Researcher: How does a binder grip a surface where greasy leucines and a phenylalanine lie among charged and polar side chains? It has to cover the first kind without leaving the second short of partners. The target is a gammaproteobacterial regulatory protein for the glycine cleavage pathway, and the binder is a nanobody.

Target sequence: MSKRLPPLNALRVFDAAARHLSFTRAAEELFVTQAAVSHQIKSLEDFLGLKLFRRRNRSLLLTEEGQSYFLDIKEIFSQLTEATRKLQARSAKGGADGEFTTQFCHPVAGAQALQL

Starting nanobody: QVQLVETGGGLVQAGGSLRLSCAASGRYANKYDTAWFRQAPGTEREFVALIETDGSTAYADSVKGRFVISRDNDKNMAYLQMNSLKSEDTAIYYCGAFLNSVRDPEDLAERVQYWGQGTQVTVSS

Backbone model:
């Protein structure tokens, strides 16, 4: 197994770009420029030695490798969010609700999900 | 790689019902959201209904209250129950698979990773 982690900020950017299938919309979600998103994706692809995205006419899609990686990254971030929520629940009992964990998760449904 | 096969299309009289099935196979098939689209001759492919892996659903306004989408994750099947069919429902119906669908997005068809071959639904008056 590789001993090095990929660029972690690039993973966060990849997660958003894969969810939107749009670097522009990912940039809007992350409050950065489209150029910054493009650079982070390029950096991740260089680290991996493969492409994660491809074009089909006007559409941006994931490659087969990109699809597999996105599924793995989604699960990893879900576990990270859950681990964080558990720690916060121990220290924030009674007075705080359990909403601290949502900042890492993609909302599944609702009007707010359409912008993420 | 996911493969999708639609079945259940055919000829039906106005006011009748049909049930379409989308069988998914392949690696990670159960991780994909599923949507139905339709295309009449001379038109763009139109969103019909979406079901996410968690069971959340969304419908186009033109079919709300008449169509019901459902899924069986154990069988990797998605279903479209079409009731009170009208002549304007005549089209080729396609299922599509997504890793990253969102409810009611404008360009949902462009997000489809895999398409089925389509099944014809014809509603006669």
């Amino acid at each position: 197994m590789s001993k090095r982690l990929p660029p972690l900020n690039a993973l966060r950017v990849f997660d958003a770009a894969a969810r939107h299938l749009s670097f522009t919309r990912a940039a809007e979600e992350l409050f950065v420029t489209q150029a910054a998103v493009s650079h982070q994706i390029k950096s991740l692809e260089d680290f991996l030695g493969l492409k994660l995205f491809r074009r089909r006419n006007r559409s941006l899609l994931l490659t087969e490798e990109g699809q597999s990686y996105f599924l793995d990254i989604k699960e990893i971030f879900s576990q990270l969010t859950e681990a964080t929520r558990k720690l916060q629940a121990r220290s924030a009992k009674g007075g705080a609700d359990g909403e601290f964990t949502t900042q890492f998760c993609h909302p599944v449904a609702g009007a707010q999900a359409l912008q993420l | 790689q996911v493969q999708l096969v639609e079945t259940g299309g055919g000829l039906v009289q106005a006011g009748g019902s049909l049930r379409l099935s989308c069988a998914a196979s392949g690696r990670y098939a159960n991780k994909y959201d599923t949507a139905w689209f339709r295309q009449a001759p001379g038109t763009e492919r139109e969103f019909v209904a979406l079901i996410e892996t968690d069971g959340s659903t969304a419908y186009a306004d033109s079919v709300k209250g008449r169509f019901v989408i459902s899924r069986d994750n154990d069988k990797n099947m998605a279903y479209l129950q079409m009731n009170s069919l009208k002549s304007e429902d005549t089209a080729i119906y396609y299922c599509g698979a997504f890793l990253n669908s969102v409810r009611d997005p404008e360009d949902l068809a462009e997000r489809v990773q895999y398409w089925g071959q389509g099944t014809q639904v014809t509603v006669s008056s």

Modeller: Numbering runs sequentially along each chain, with no antibody scheme. Every structure and outcome here is computed, and nothing is measured in a lab. The nanobody starts with its CDR1 loop against the target helix bearing Gln67 and Leu71. CDR3 touches that helix too, and extends to target residues 18 to 25 and Arg56.

Researcher: How do Tyr28→Trp and Leu99→Phe together change binding?

Modeller: They erode predicted binding severely. Tyr28 in CDR1 rests on target Leu71, and Leu99 in CDR3 nestles against target Gln67, Phe70 and Leu71. With both enlarged, no reliable complex emerges. Crowding is plausible, but either swap could be responsible.

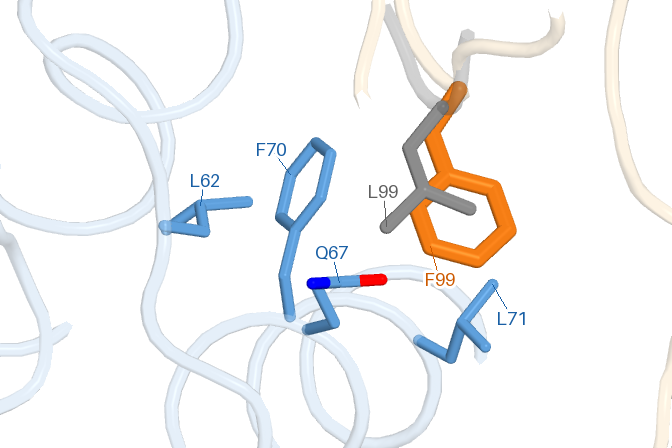
Leu99→Phe overlaid on the earlier pose near target Leu62, Gln67, Phe70 and Leu71, with the old side chain gray, the new one orange and target residues blue. Each close-up shows one of several predicted models, with close polar atoms joined by dashes; a bond that most other predictions lack is treated as absent in the text.

Researcher: I need something at least as good as the running best. Does Asp54→Ala with Arg111→Glu clear that bar?

Modeller: No, it is predicted to fall far short. Asp54 in CDR2 has no lasting contact. Arg111 in CDR3 hydrogen-bonds to the backbone of target Arg19 and His20 and lies against His20 and Leu21. Glutamate might suit the nearby target Arg25, but it cannot donate those bonds, and the variant finds no convincing pose. I suspect position 111, though it isn't changed alone.

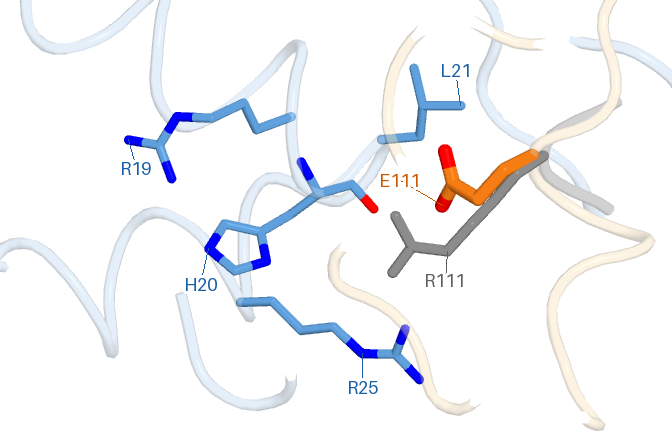
Arg111→Glu overlaid on the earlier pose, with target Arg19, His20, Leu21 and Arg25.

Researcher: Say what Ser56→Asp and Glu110→Asp do to the interaction.

Modeller: Nothing notable; the modelled interaction holds. The binder's position 56, in CDR2, stays clear of the target. In CDR3, Glu110 only grazes target Arg56, Ser59 and Leu61, while the shorter aspartate meets Ser59 and hydrogen-bonds to it. That brings no evident gain, so neither swap is kept.

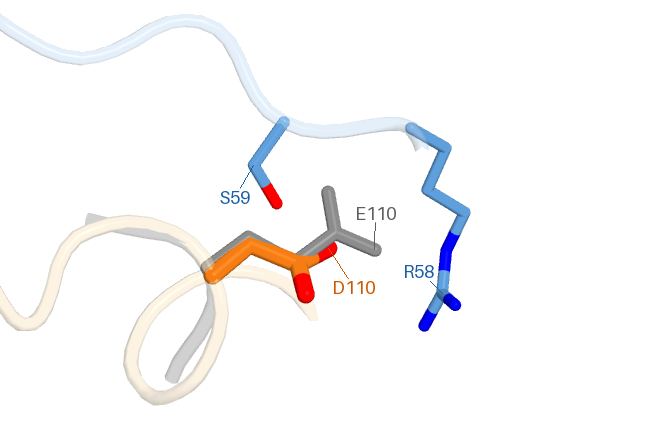
Glu110→Asp beside target Arg58 and Ser59.

Researcher: Briefly, how does Tyr28→Ala affect binding?

Modeller: It sharply erodes predicted binding. The tyrosine ring covers target Leu71, and with only a methyl group in its place the complex no longer forms convincingly. This position seems to need a side chain with some reach.

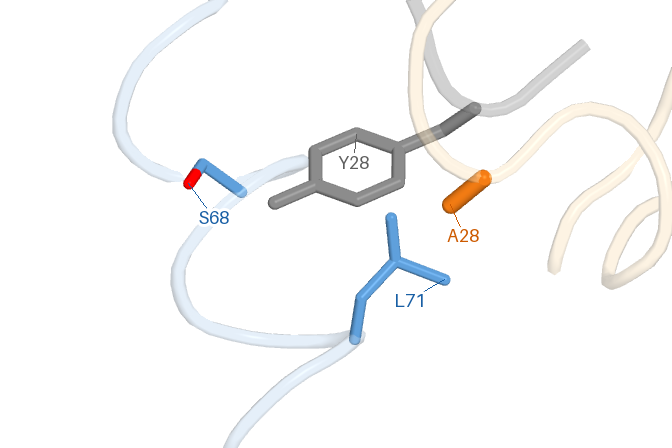
Tyr28→Ala beside target Ser68 and Leu71.

Researcher: Does Asp104→Val measure up to the running best?

Modeller: Yes, it roughly matches it in the prediction. Neither side chain at this CDR3 position holds on to the target, which may be why losing the charge matters little. The binder's Asn100 slips off target Phe70 at no clear cost. The swap isn't carried forward.

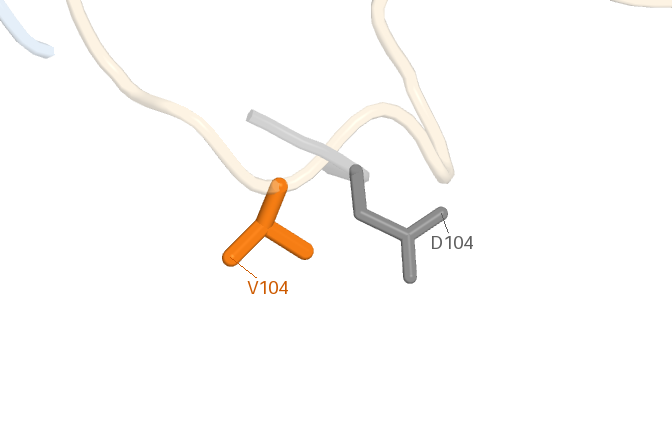
Asp104→Val, with no target residue near enough to draw.

Researcher: What does Leu99→Pro do to the interaction?

Modeller: It loosens the predicted interaction drastically, leaving no dependable pose. Leucine reaches target Gln67, Phe70 and Leu71. Proline is also nonpolar, but it reaches less far and constrains the backbone, so it may both vacate that patch and distort CDR3.

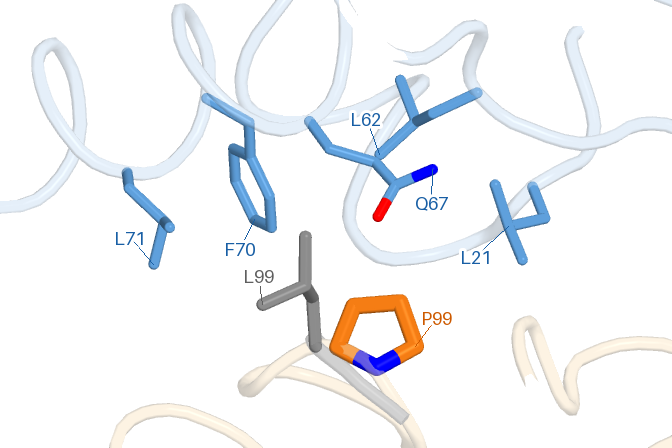
Leu99→Pro overlaid on the earlier pose, with target Leu21, Leu62, Gln67, Phe70 and Leu71.

Researcher: Explain how Tyr28→Arg with Glu110→Asp changes binding.

Modeller: The pair boosts predicted binding greatly and becomes the running best. Arg28 still lies on target Leu71 and adds a salt bridge to target Asp72. Arginine suits such a spot, with a hydrocarbon stem for the leucine and a positive tip for the acid. Asp110 only brushes the target here, as the glutamate does. Position 28 is the likelier source of the gain, though the swaps come together.

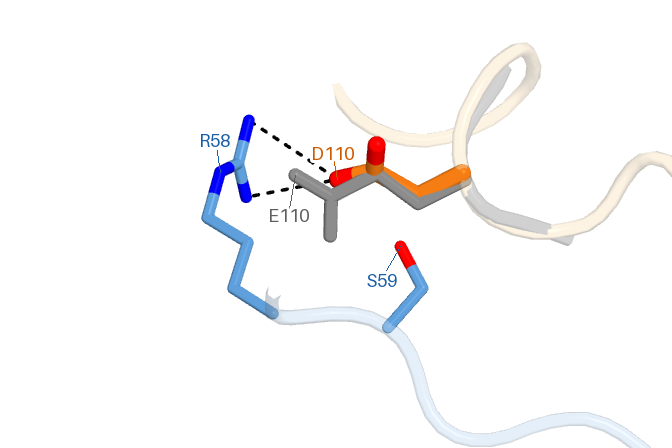
Glu110→Asp in this variant, beside target Arg58 and Ser59.

Researcher: Is Arg28→Asn at least as good as the new running best?

Modeller: No, the prediction puts it far below. Asparagine still touches target Leu71, but it is short and neutral, and the salt bridge to Asp72 disappears. This single swap suggests that touching the leucine is not enough, and that arginine's length and charge matter.

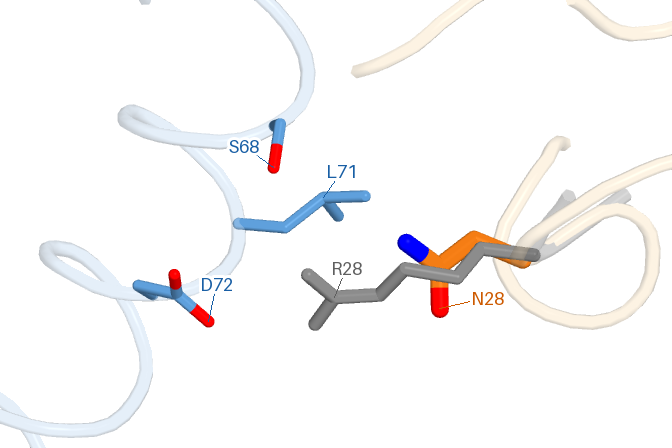
Arg28→Asn beside target Ser68, Leu71 and Asp72.

Researcher: Tell me what Leu99→Asn and Arg111→Leu do to the interaction.

Modeller: They loosen it greatly in the model, and no credible pose remains. Asn99 puts a polar amide where leucine meets target Phe70 and Leu71. Leu111 could in principle cover target Leu21, but cannot replace arginine's hydrogen bond to the backbone of target His20. Either loss might explain the result.

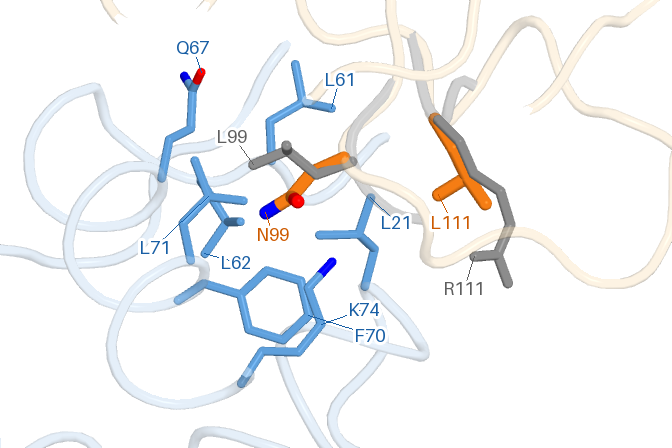
Leu99→Asn and Arg111→Leu overlaid on the earlier pose, with target Leu21, Leu61, Leu62, Gln67, Phe70, Leu71 and Lys74.

Researcher: How does Tyr32→Arg change binding?

Modeller: It erodes predicted binding badly. Tyr32 in CDR1 hydrogen-bonds to target Gln67. Arginine can donate hydrogen bonds too, yet the variant has no trustworthy pose. A flexible, charged chain may be a poor substitute for a rigid ring holding a hydroxyl in place.

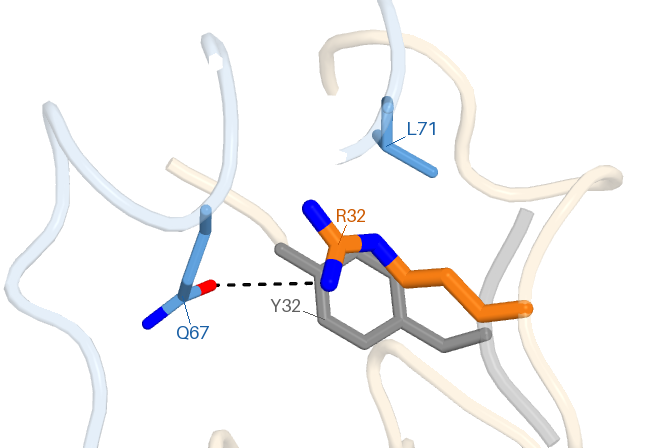
Tyr32→Arg beside target Gln67 and Leu71.

Researcher: Does Tyr32→Gln reach the level of the running best?

Modeller: No, it is computed to fall far short, again without a settled pose. Glutamine is neutral and could pair with target Gln67, so unwanted charge cannot be the whole explanation at this position. The ring's shape or reach probably counts.

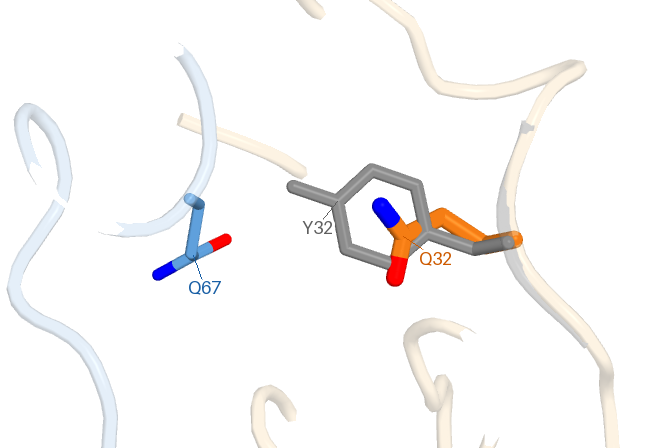
Tyr32→Gln overlaid on the earlier pose, with target Gln67.

Researcher: Say what Asn100→Gly and Val112→Ile do to the interaction.

Modeller: Little; the predicted interaction holds. In CDR3, Asn100 hydrogen-bonds to the backbone of target Ala18 and leans on Arg19 and Leu21, whereas glycine just skims Arg19 and Phe70. Position 112 keeps its bond to target Arg56, which uses the binder's backbone and so needn't depend on the side chain. Elsewhere, binder Tyr32 settles against target Gln67 and Leu99 leaves target Leu71. Asn100's contacts look dispensable, at least in this combination. Neither swap is kept.

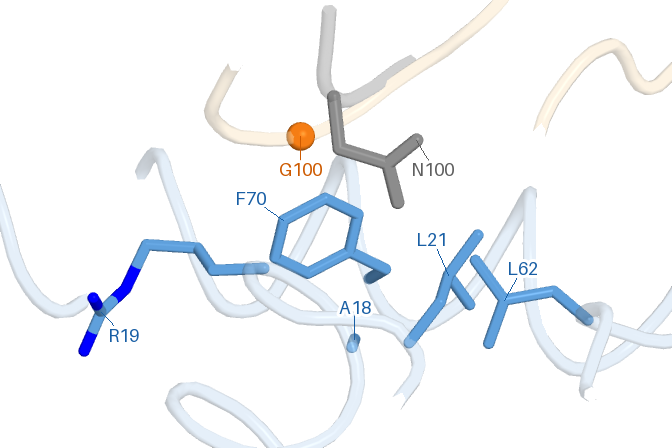
Asn100→Gly with target Ala18, Arg19, Leu21, Leu62 and Phe70.

Researcher: How does Gln113→Tyr change binding?

Modeller: It boosts predicted binding and gives a new running best. Gln113 in CDR3 lies against target Leu61 and Gln67. Tyrosine keeps those contacts, extends to target Leu62 and hydrogen-bonds to its backbone. A ring for the leucines and a hydroxyl for the exposed backbone plausibly explain the gain. Other contacts shift too: binder Arg103 meets target Arg25, Asp110's backbone bonds to target Arg56, and Asn100 lets go of target Arg19.

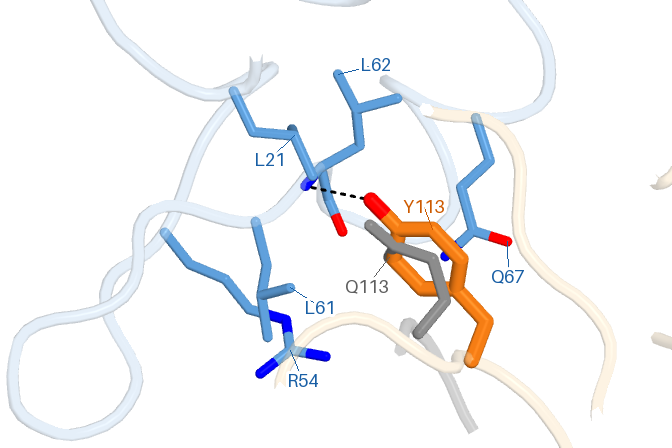
Gln113→Tyr with target Leu21, Arg54, Leu61, Leu62 and Gln67.

Researcher: I want to match the running best or beat it. Does Tyr32→Glu manage that?

Modeller: No, it is predicted to be far worse. Tyrosine's bond to target Gln67 gives way to no reliable complex at all. Positive, neutral and negative replacements all fare badly here, which points to what they share: none has the aromatic ring.

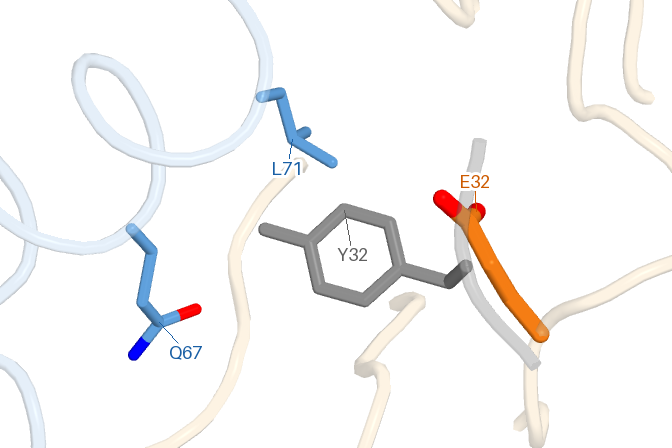
Tyr32→Glu beside target Gln67 and Leu71.

Researcher: What do Asn100→Arg and Tyr113→Asp do to the interaction?

Modeller: They loosen the modelled interaction severely, and the pose becomes uncertain. Asp113 puts a small, charged group where the ring covers target Leu61, Leu62 and Gln67. Arg100 brings bulk and charge where asparagine touches target Leu21. Both look ill suited to leucines, and this round cannot separate them.

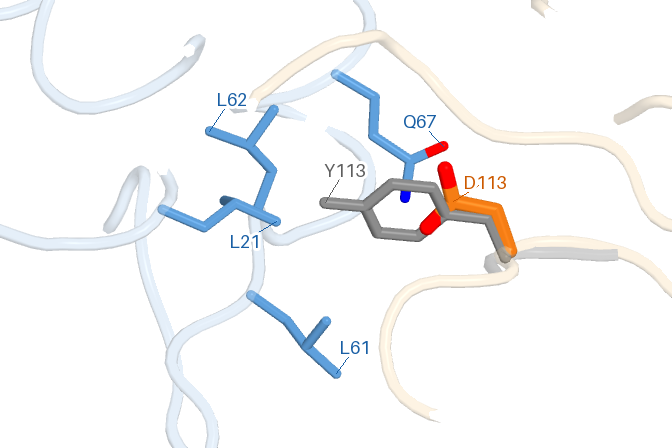
Tyr113→Asp overlaid on the earlier pose, with target Leu21, Leu61, Leu62 and Gln67.

Researcher: Explain how Arg28→Tyr with Tyr114→Lys changes binding.

Modeller: The pair erodes predicted binding. Tyr28 lies on target Ser68 and Leu71 and hydrogen-bonds to Asp72, but lacks arginine's salt bridge and its bond to the Ser68 backbone. In CDR3, Tyr114 hydrogen-bonds to target Gln67, while lysine finds no stable partner. Both swaps may contribute, and binder Leu99 regaining target Leu71 doesn't make up for them.

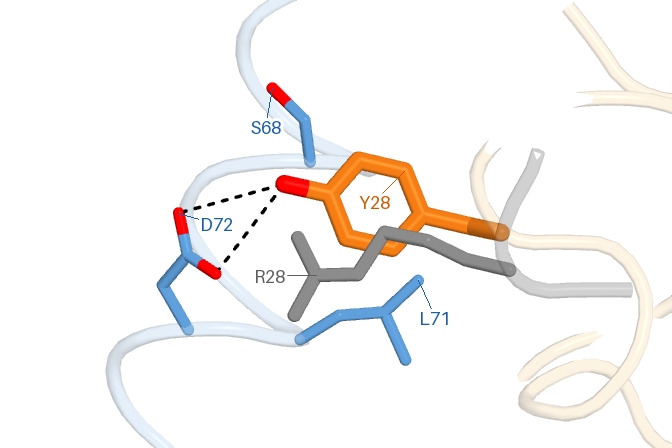
Arg28→Tyr beside target Ser68, Leu71 and Asp72.

Researcher: Does Thr34→Met with Ser101→Ile clear the bar of the running best?

Modeller: Yes, it is predicted to surpass it, and both swaps are kept. Position 101 in CDR3 retains its backbone-to-backbone hydrogen bond with target Arg19, and isoleucine adds packing against that residue, plausibly along its hydrocarbon stem. Position 34 in CDR1 has no consistent target contact either way. The contacts point to Ile101, but Met34 could be acting within the nanobody.

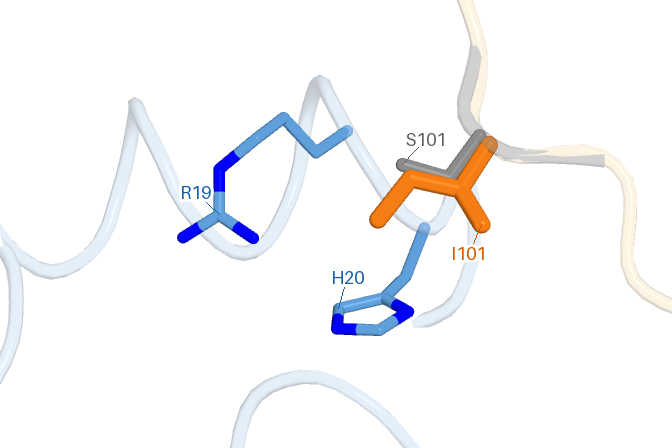
Ser101→Ile beside target Arg19 and His20.

Researcher: Which design is best overall?

Modeller: That one, carrying Tyr28→Arg, Thr34→Met, Ser101→Ile, Glu110→Asp and Gln113→Tyr. It is predicted to be far better than the start, with a confidently modelled interface.

Final nanobody: QVQLVETGGGLVQAGGSLRLSCAASGRRANKYDMAWFRQAPGTEREFVALIETDGSTAYADSVKGRFVISRDNDKNMAYLQMNSLKSEDTAIYYCGAFLNIVRDPEDLADRVYYWGQGTQVTVSS

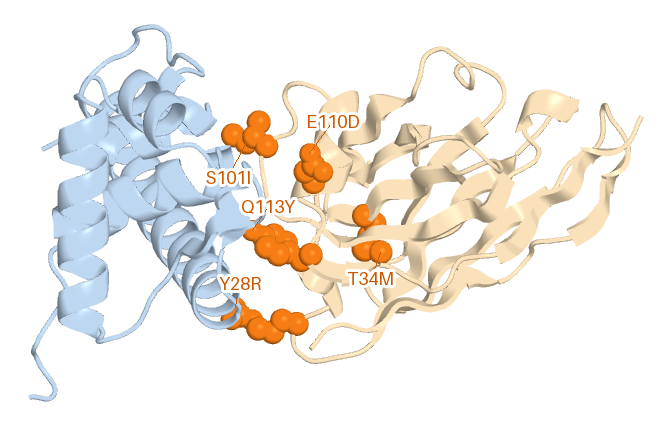
The whole final complex, with the target pale blue, the binder pale orange and side chains that differ from the start as orange spheres.

Researcher: So what does this target want from a binder?

Modeller: The predictions favor pairing nonpolar cover with a well-placed polar group. At binder position 28, that means arginine, lying along target Leu71 and reaching Asp72. At 113 it means tyrosine, covering target Leu61 and Leu62 and bonding to the backbone. Target Gln67 is a hub, met by binder Tyr32, Leu99, Tyr113 and Tyr114, with Leu99 also against target Phe70.

With less certainty, since their swaps come in pairs, the predictions favor isoleucine at 101 against target Arg19, arginine at 111 by target Leu21, and tyrosine at 114. Binder positions 56, 104, 110 and 112 appear to tolerate the swaps tried.

They argue against short side chains at 28, flexible polar or charged ones at 32, and proline at 99. Phenylalanine or asparagine at 99, arginine at 100 and aspartate at 113 are suspect too, though each appears only alongside another swap.